# Fitting a helical minibinder to a DUF1488 protein

A phenylalanine in a loop near the end of the chain offered an aromatic surface at one edge of the target site, which also took in a helix and neighboring strands. The target was a bacterial DUF1488 family protein, and the binder was a helical design of 79 residues.

Target sequence: MRSRLTREEHTVRFSHLWSAIATRHSDTIDCKFLVNGRGVVVALAHPAFGEFRERAGRPLTDQETAALAAAYLREYLESDREISGATLAVGREEVLRLAGSLGFLR

Starting binder: SSEKKEKVKRLYKKYEAEFGPMIDSWVKDFKKVAKDPEERKEVKENMVNAFAVIIEVLADKQAAKELKFVLEYLLDKNL

Co-folded model of the target and the binder:
């Protein structure tokens, strides 16, 4: 990803257009990116998807899920936070906030 | 229409190395969508908007605008 705030050139590739249910240990839908060749998973809290369905009257699509994950990754990288692990956990409220700001909630 | 096609061709070539595979994958996914016209229109609009967000994150606003135009054209051609 090219970050405008760090001035460092980031090569970000969308590795997979899919969601994965994490193990029962962390109930998430996962989206994987490659940041400077290193795998970074954005793990979206699964309960947010049920709540979205109730509010919007439809499920999130895989494409919308990927967009939510990408938007979070952008905010994360622009915040000057270091990637301390391979997984960025995104809570239910944050997922729904992003869905609203991206215009997916009607 | 001929002008749109030439613009899409030029823009696709501009971004092909970075985003060609992603564009092709999203077009392929759209072909699998149900045949109901209203559903297809809604899916197209959602896909194009989601795609633009992803490209803005992976590149910049200029690329997002240009590749949104490309994807919209390709989905409209009923691929």
């Amino acid at each position: 990803m090219r970050s405008r705030l760090t001035r460092e050139e980031h090569t970000v590739r969308f590795s997979h257009l899919w969601s994965a249910i994490a193990t029962r240990h962390s109930d998430t839908i996962d989206c994987k990116f490659l940041v400077n060749g290193r795998g970074v998973v954005v793990a979206l809290a699964h309960p947010a998807f049920g709540e979205f369905r109730e509010r919007a009257g439809r499920p999130l699509t895989d494409q919308e899920t990927a967009a939510l994950a990408a938007a979070y990754l952008r905010e994360y990288l622009e915040s000057d936070r270091e990637i301390s692990g391979a997984t960025l956990a995104v809570g239910r409220e944050e997922v729904l906030r992003l869905a609203g700001s991206l215009g997916f909630l009607r | 229409s001929s002008e749109k096609k030439e613009k899409v061709k030029r823009l696709y070539k501009k971004y092909e190395a970075e985003f060609g595979p992603m564009i092709d994958s999203w077009v392929k996914d759209f072909k699998k969508v149900a045949k109901d016209p209203e559903e297809r229109k809604e899916v197209k609009e959602n896909m194009v908007n989601a795609f633009a967000v992803i490209i803005e994150v992976l590149a910049d606003k200029q690329a997002a605008k240009e590749l949104k135009f490309v994807l919209e054209y390709l989905l409209d051609k009923n691929l």

All structures and outcomes came from computation, and none was measured by experiment. Each trial made two mutations in the baseline, the best binder up to that point. The model could not place the starting binder on the target with confidence.

## The first helix and the target's helical face

Trial 1, Met22Phe + Asp60Lys, was predicted to bind worse than the start. It put a ring in the binder's first helix and reversed a loop charge. Neither design had a reliable placement, so contacts could not explain the difference.

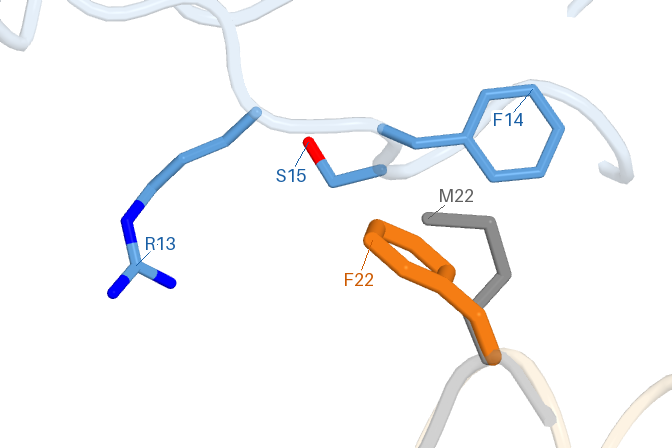
Met22Phe near target Arg13, Phe14 and Ser15, with the old side chain gray, the new one orange and target residues blue. Each close-up shows one of several predicted models, with close polar atoms joined by dashes; the discussion ignores those that don't recur across predictions.

With Trp26Phe + Asn46Arg in trial 2, predicted affinity rose sharply. A defined complex emerged, in which binder Phe26, on the first helix, rested against target Gln63. Binder Arg46, on the second helix, formed a salt bridge with target Glu64 and lay against target Phe104 and Arg58, despite the latter's like charge. Arginine's long stem and charged tip plausibly suited this mixed surface, though neither mutation was tested alone. This became the baseline.

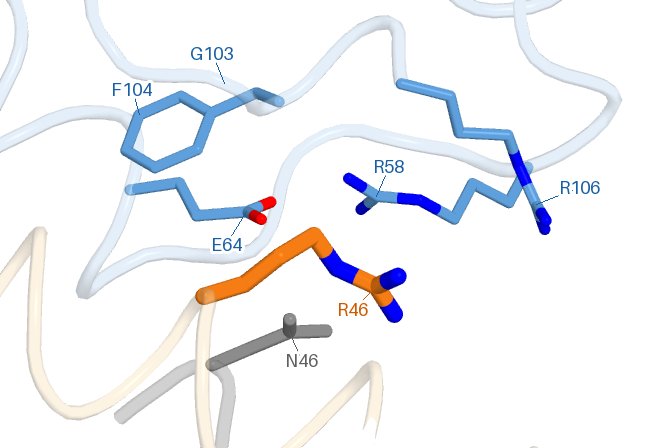
Asn46Arg beside target Arg58, Glu64 and Phe104.

In trial 3, Phe26Arg + Asp29Asn made the design far less likely to bind, by the model. Binder Arg26 still touched target Gln63, but binder position 29 lost its hydrogen bond to that residue. Losing the ring, the bond or both could have been responsible.

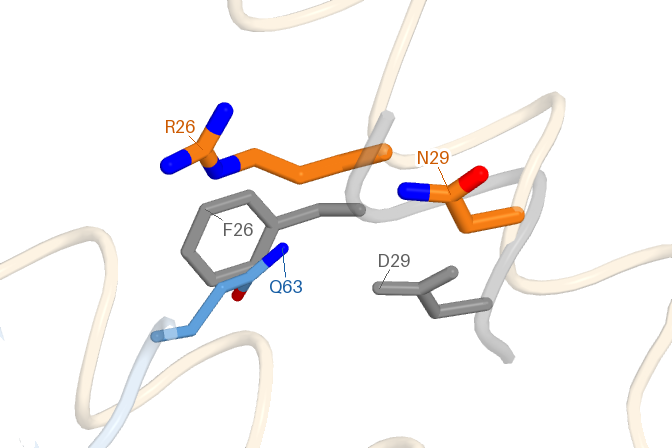
Phe26Arg + Asp29Asn around target Gln63.

## The second helix and the target's strands

Trial 4 introduced Val53Leu + Leu58Val, and predicted affinity fell. On the binder's second helix, Val53 had touched target Ala71, while leucine also reached target Ala67 and Leu102. Binder Val58 kept the contacts with target Arg13 and Phe14. Wider contact was therefore no guarantee of improvement: leucine may have crowded the interface, or the β-branched valine may have suited the helix less.

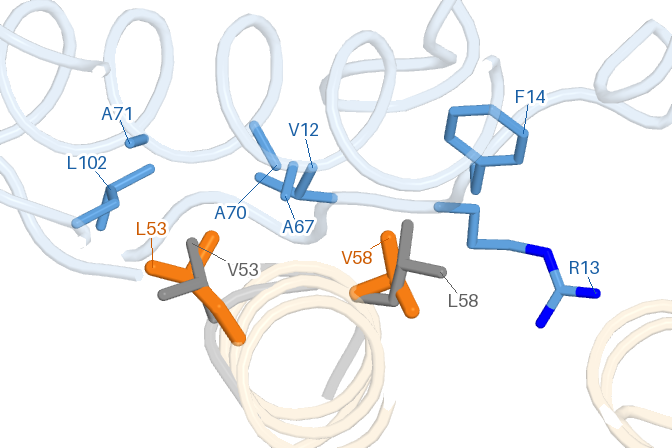
Val53Leu + Leu58Val with target Arg13, Phe14, Ala67, Ala71 and Leu102.

Val53Ala + Leu58Gln, in trial 5, was predicted to bind far better. Binder position 53 exchanged target Ala71 for Leu102. Binder Gln58 lay along target Val12, Arg13 and Phe14 and hydrogen-bonded to the backbone of Phe14, which a leucine side chain cannot do. Binder Glu56 and Val57 also gained packing against target Arg74 and Leu73, respectively. Perhaps alanine let the helix settle while glutamine secured it to the strand. Both mutations joined the baseline.

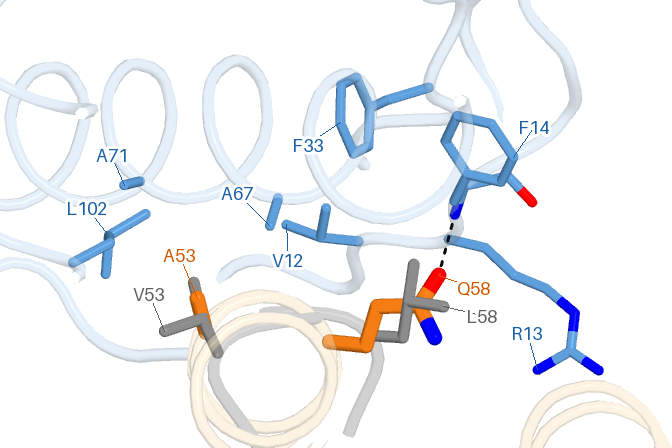
Val53Ala + Leu58Gln with target Val12, Arg13, Phe14, Ala71 and Leu102.

Trial 6, Ala59Val + Gln62Glu, left predicted affinity about level. Binder Ala59 had only grazed target Met1, whereas valine packed against it and made a backbone-to-backbone hydrogen bond with target Arg4. Binder position 62, on the third helix, had no lasting contact in either form. The added contacts brought no evident benefit, and the baseline stayed.

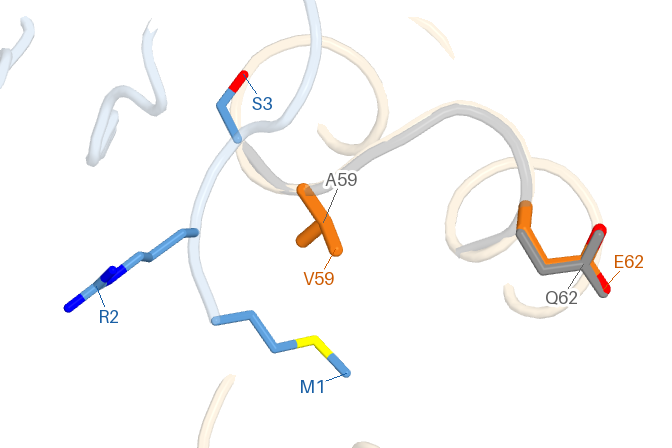
Ala59Val + Gln62Glu near target Met1, Arg2 and Ser3.

The pair in trial 7, Glu18Tyr + Ala59Val, was predicted to bind worse. Binder Val59 repeated its new contacts, but position 18, on the first helix, gave up a salt bridge with target Arg13. Since the valine had been tolerated in trial 6, tyrosine was the likelier cause.

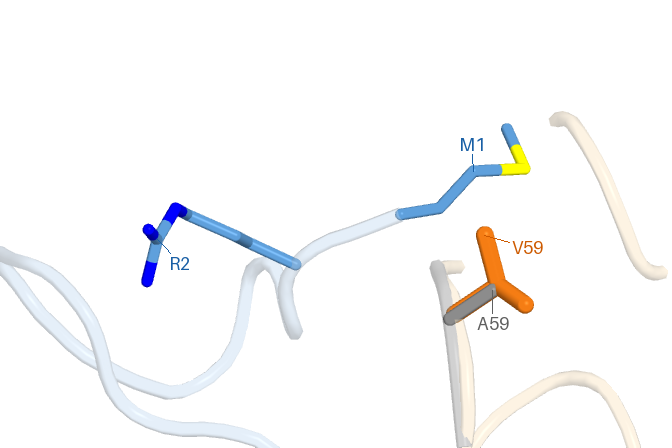
Ala59Val beside target Met1 and Arg2.

## The second helix and the Phe104 loop

Under Ala50Thr + Gln58Leu in trial 8, predicted affinity fell steeply. The binder sat differently: its residue 50 moved from target Phe104 to Leu17, and its Leu58 touched target Phe14 and Ala70 without the backbone hydrogen bond. Either added bulk or the missing polar anchor might have shifted it.

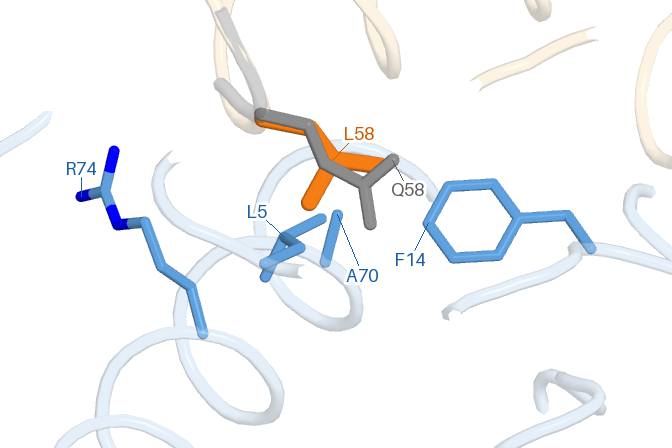
Gln58Leu near target Leu5, Phe14, Ala70 and Arg74, with the old binder laid onto the new pose.

Trial 9, Arg46Val + Asn49Thr, was far less likely to bind, by the model, and could no longer be placed reliably. In the baseline, binder Arg46 had paired with target Glu64, and binder Asn49 had hydrogen-bonded to the backbone of target Leu102. Valine lacked the charge for the first interaction, and threonine may have lacked the reach for the second.

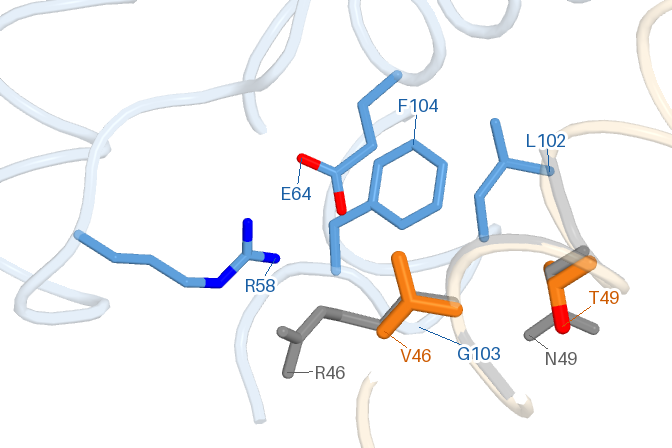
Arg46Val + Asn49Thr laid onto the earlier pose, near target Arg58, Glu64, Leu102 and Phe104.

In trial 10, Ala50Tyr + Glu56Gln was predicted to bind far worse, with no trustworthy arrangement of the chains. Tyrosine probably could not fit where binder Ala50 had met target Phe104. The glutamine also removed the charge behind binder Glu56's salt bridge with target Arg74, so this trial could not separate the two effects.

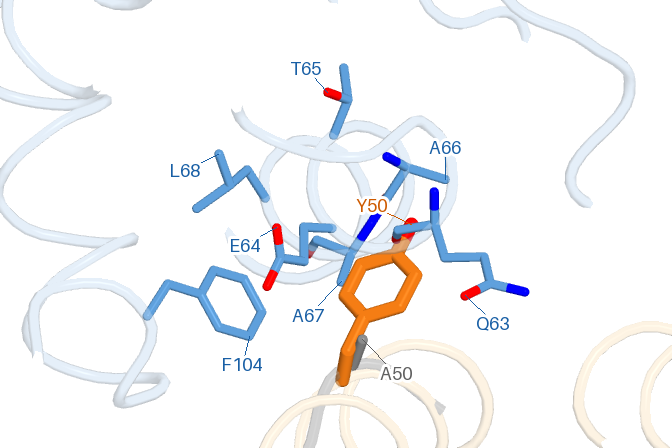
Ala50Tyr laid onto the earlier pose, among target Gln63, Glu64, Ala67 and Phe104.

## Around the target's Gln63 and Glu64

Predicted affinity hardly moved with Asp24Gln + Val48Leu in trial 11. These binder positions, on the first and second helices, made no sustained contact with the target before or after, which probably explained their tolerance.

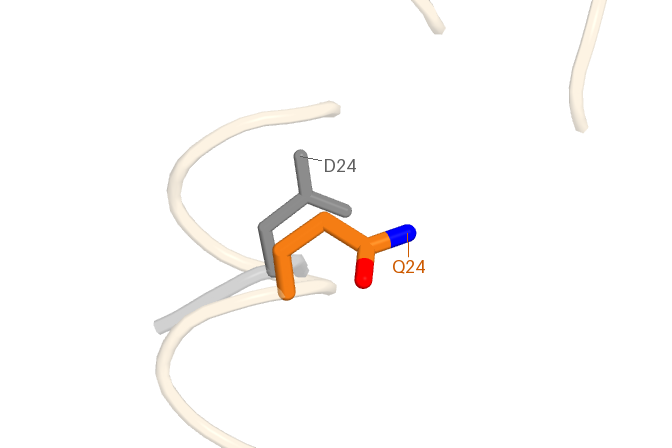
Asp24Gln, with no target residue close enough to draw.

Trial 12 combined Asp29Tyr + Arg46Asp, and the design was much less likely to bind, by the model. No dependable complex remained. Aspartate would have presented a negative charge to target Glu64, arginine's former partner, while a bulky tyrosine replaced the side chain that had hydrogen-bonded to target Gln63.

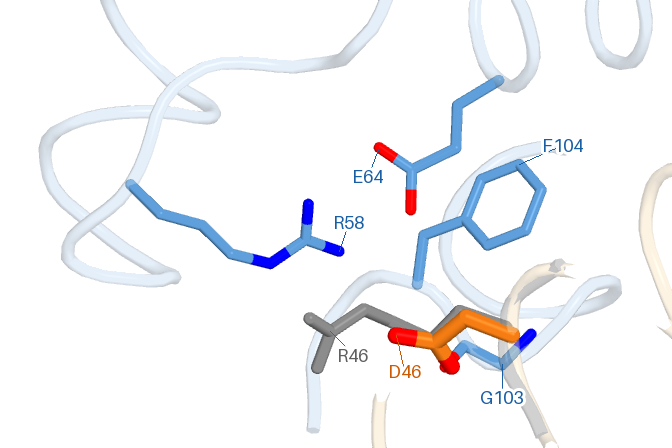
Arg46Asp laid onto the earlier pose, beside target Arg58, Glu64 and Phe104.

After Arg46Gln + Ala53Met in trial 13, predicted affinity fell heavily, and the binder's placement was again uncertain. Glutamine, though fairly long and polar, could not form a salt bridge with target Glu64. Methionine added bulk where alanine had met target Leu102, echoing the possible crowding in trial 4.

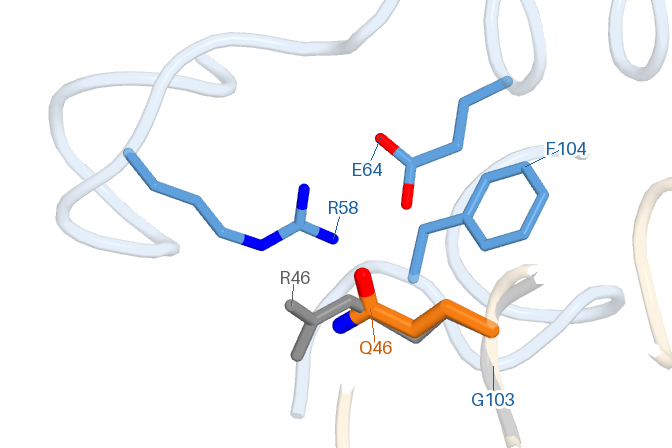
Arg46Gln laid onto the earlier pose, near target Arg58, Glu64 and Phe104.

## The polar rim and the central patch

Trial 14, Glu18Asp + Val48Ile, was predicted to bind about as well as the baseline. The shorter aspartate only brushed target Arg13, and binder position 48 stayed out of contact. The salt bridge made by binder Glu18 thus appeared dispensable.

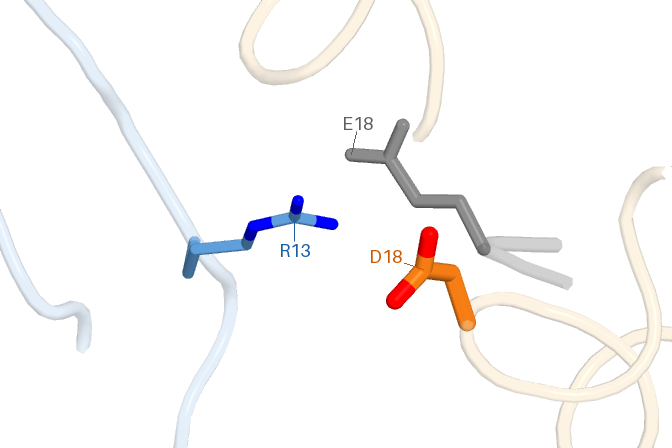
Glu18Asp beside target Arg13.

With Met47Ser + Glu56Ala in trial 15, the design was about equally likely to bind, by the model. Serine lost a faint contact with target Gln63. Alanine still packed against target Arg74, but lost both the salt bridge to it and the like-charge pairing with target Glu78. The attraction and repulsion may have roughly cancelled.

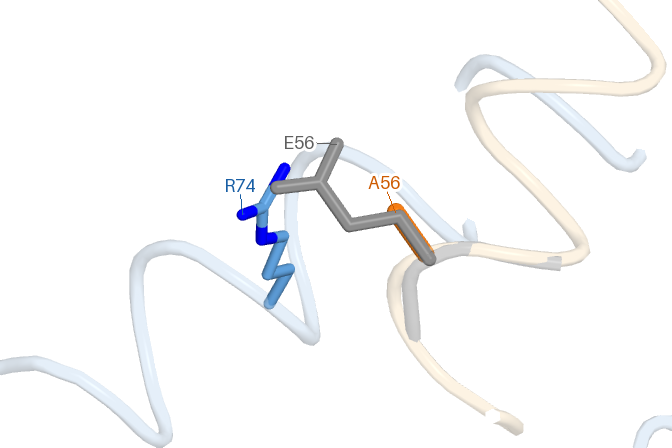
Glu56Ala beside target Arg74.

Glu18Asp + Ala59Val, in trial 16, left predicted affinity essentially unchanged. Neither new residue held a consistent contact, so the salt bridge to target Arg13 was again lost without apparent cost. Valine's earlier packing against target Met1 did not recur, suggesting that it was marginal.

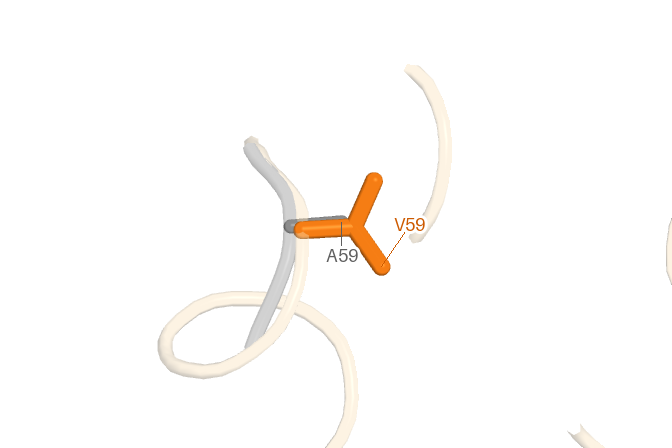
Ala59Val, with no target residue near enough to show.

Trial 17, Asp29Asn + Met47Ala, was predicted to bind much like the baseline. Binder Asn29 kept the hydrogen bond to target Gln63 and packed against it, while alanine lost methionine's glancing contact there. A neutral amide could apparently serve, which made Phe26Arg the stronger suspect in trial 3, although that baseline differed.

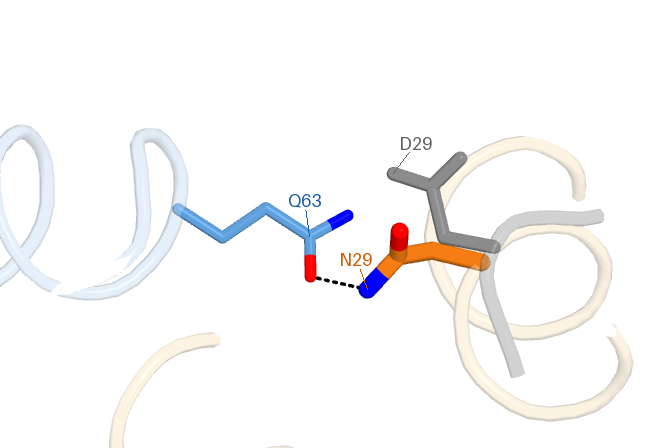
Asp29Asn beside target Gln63.

In trial 18, Glu18Tyr + Leu79Asn lowered predicted affinity. Tyrosine lost the salt bridge to target Arg13, and the binder's terminal residue remained out of contact. Because aspartate had lost the same bridge harmlessly, contacts alone did not explain the fall. A negative charge nearby may have helped, or tyrosine itself may have been unfavorable.

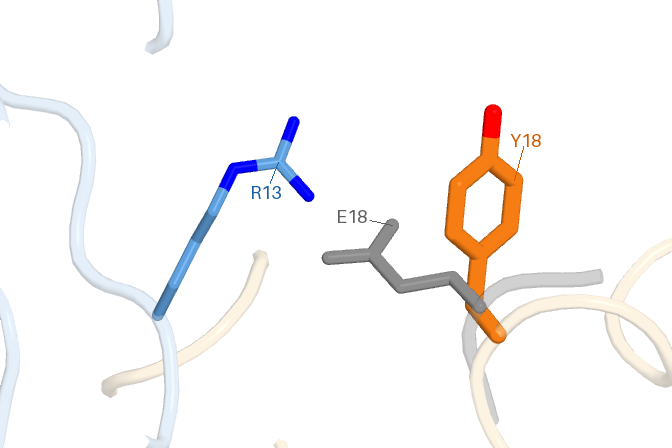
Glu18Tyr near target Arg13.

Trial 19, Phe26Thr + Ala50Ile, was far less likely to bind, by the model, and yielded no convincing complex. Threonine removed the ring that had rested on target Gln63, and isoleucine enlarged the side chain facing target Phe104. Crowding fitted all three replacements of binder Ala50, though each came with another mutation.

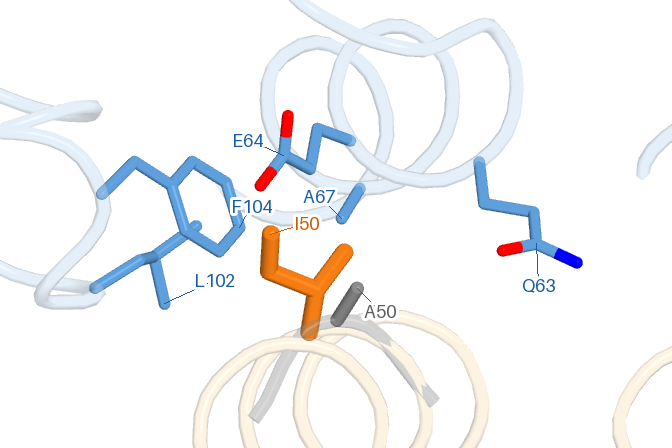
Ala50Ile laid onto the earlier pose, among target Gln63, Glu64, Ala67, Leu102 and Phe104.

## The whole interface

The best design was that of trial 5, carrying Trp26Phe + Asn46Arg + Val53Ala + Leu58Gln. It had a confidently modelled interface and was predicted to bind far better than the start.

Final binder: SSEKKEKVKRLYKKYEAEFGPMIDSFVKDFKKVAKDPEERKEVKERMVNAFAAIIEVQADKQAAKELKFVLEYLLDKNL

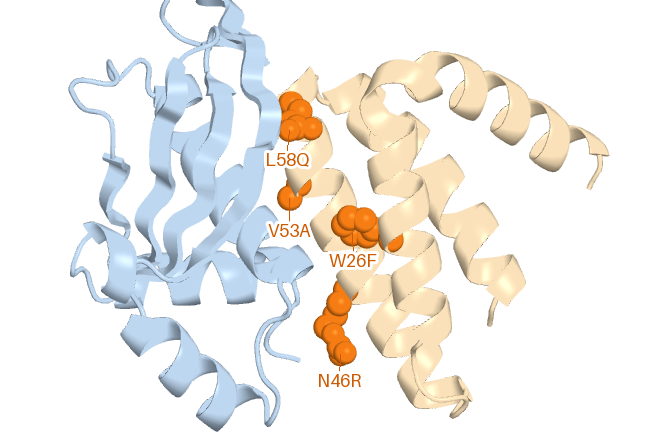
The final complex, with the target pale blue, the binder pale orange and side chains that differ from the start as orange spheres.

The predictions favored an interface carried by the binder's second helix, although paired mutations left each residue's role an inference. They preferred a long, positive arginine at binder position 46 to reach target Glu64 and Phe104, small alanines at 50 and 53 against target Phe104 and Leu102, and glutamine at 58 to bond with the backbone of target Phe14. Binder Asn49 supplied another hydrogen bond to the target's backbone. Binder Ile54 and Val57, never varied, provided hydrophobic packing against the target's helix.

On the binder's first helix, the predictions favored phenylalanine at 26 and aspartate or asparagine at 29, both facing target Gln63, along with either acidic residue at 18. Binder positions 24, 47, 48, 59 and 62 accepted changes without gain, as did 56 with alanine. The changes to avoid, by the model, were replacing the binder's Arg46, enlarging its residues 50 or 53, returning 58 to a hydrophobic side chain, removing the ring at 26 and placing tyrosine at 18.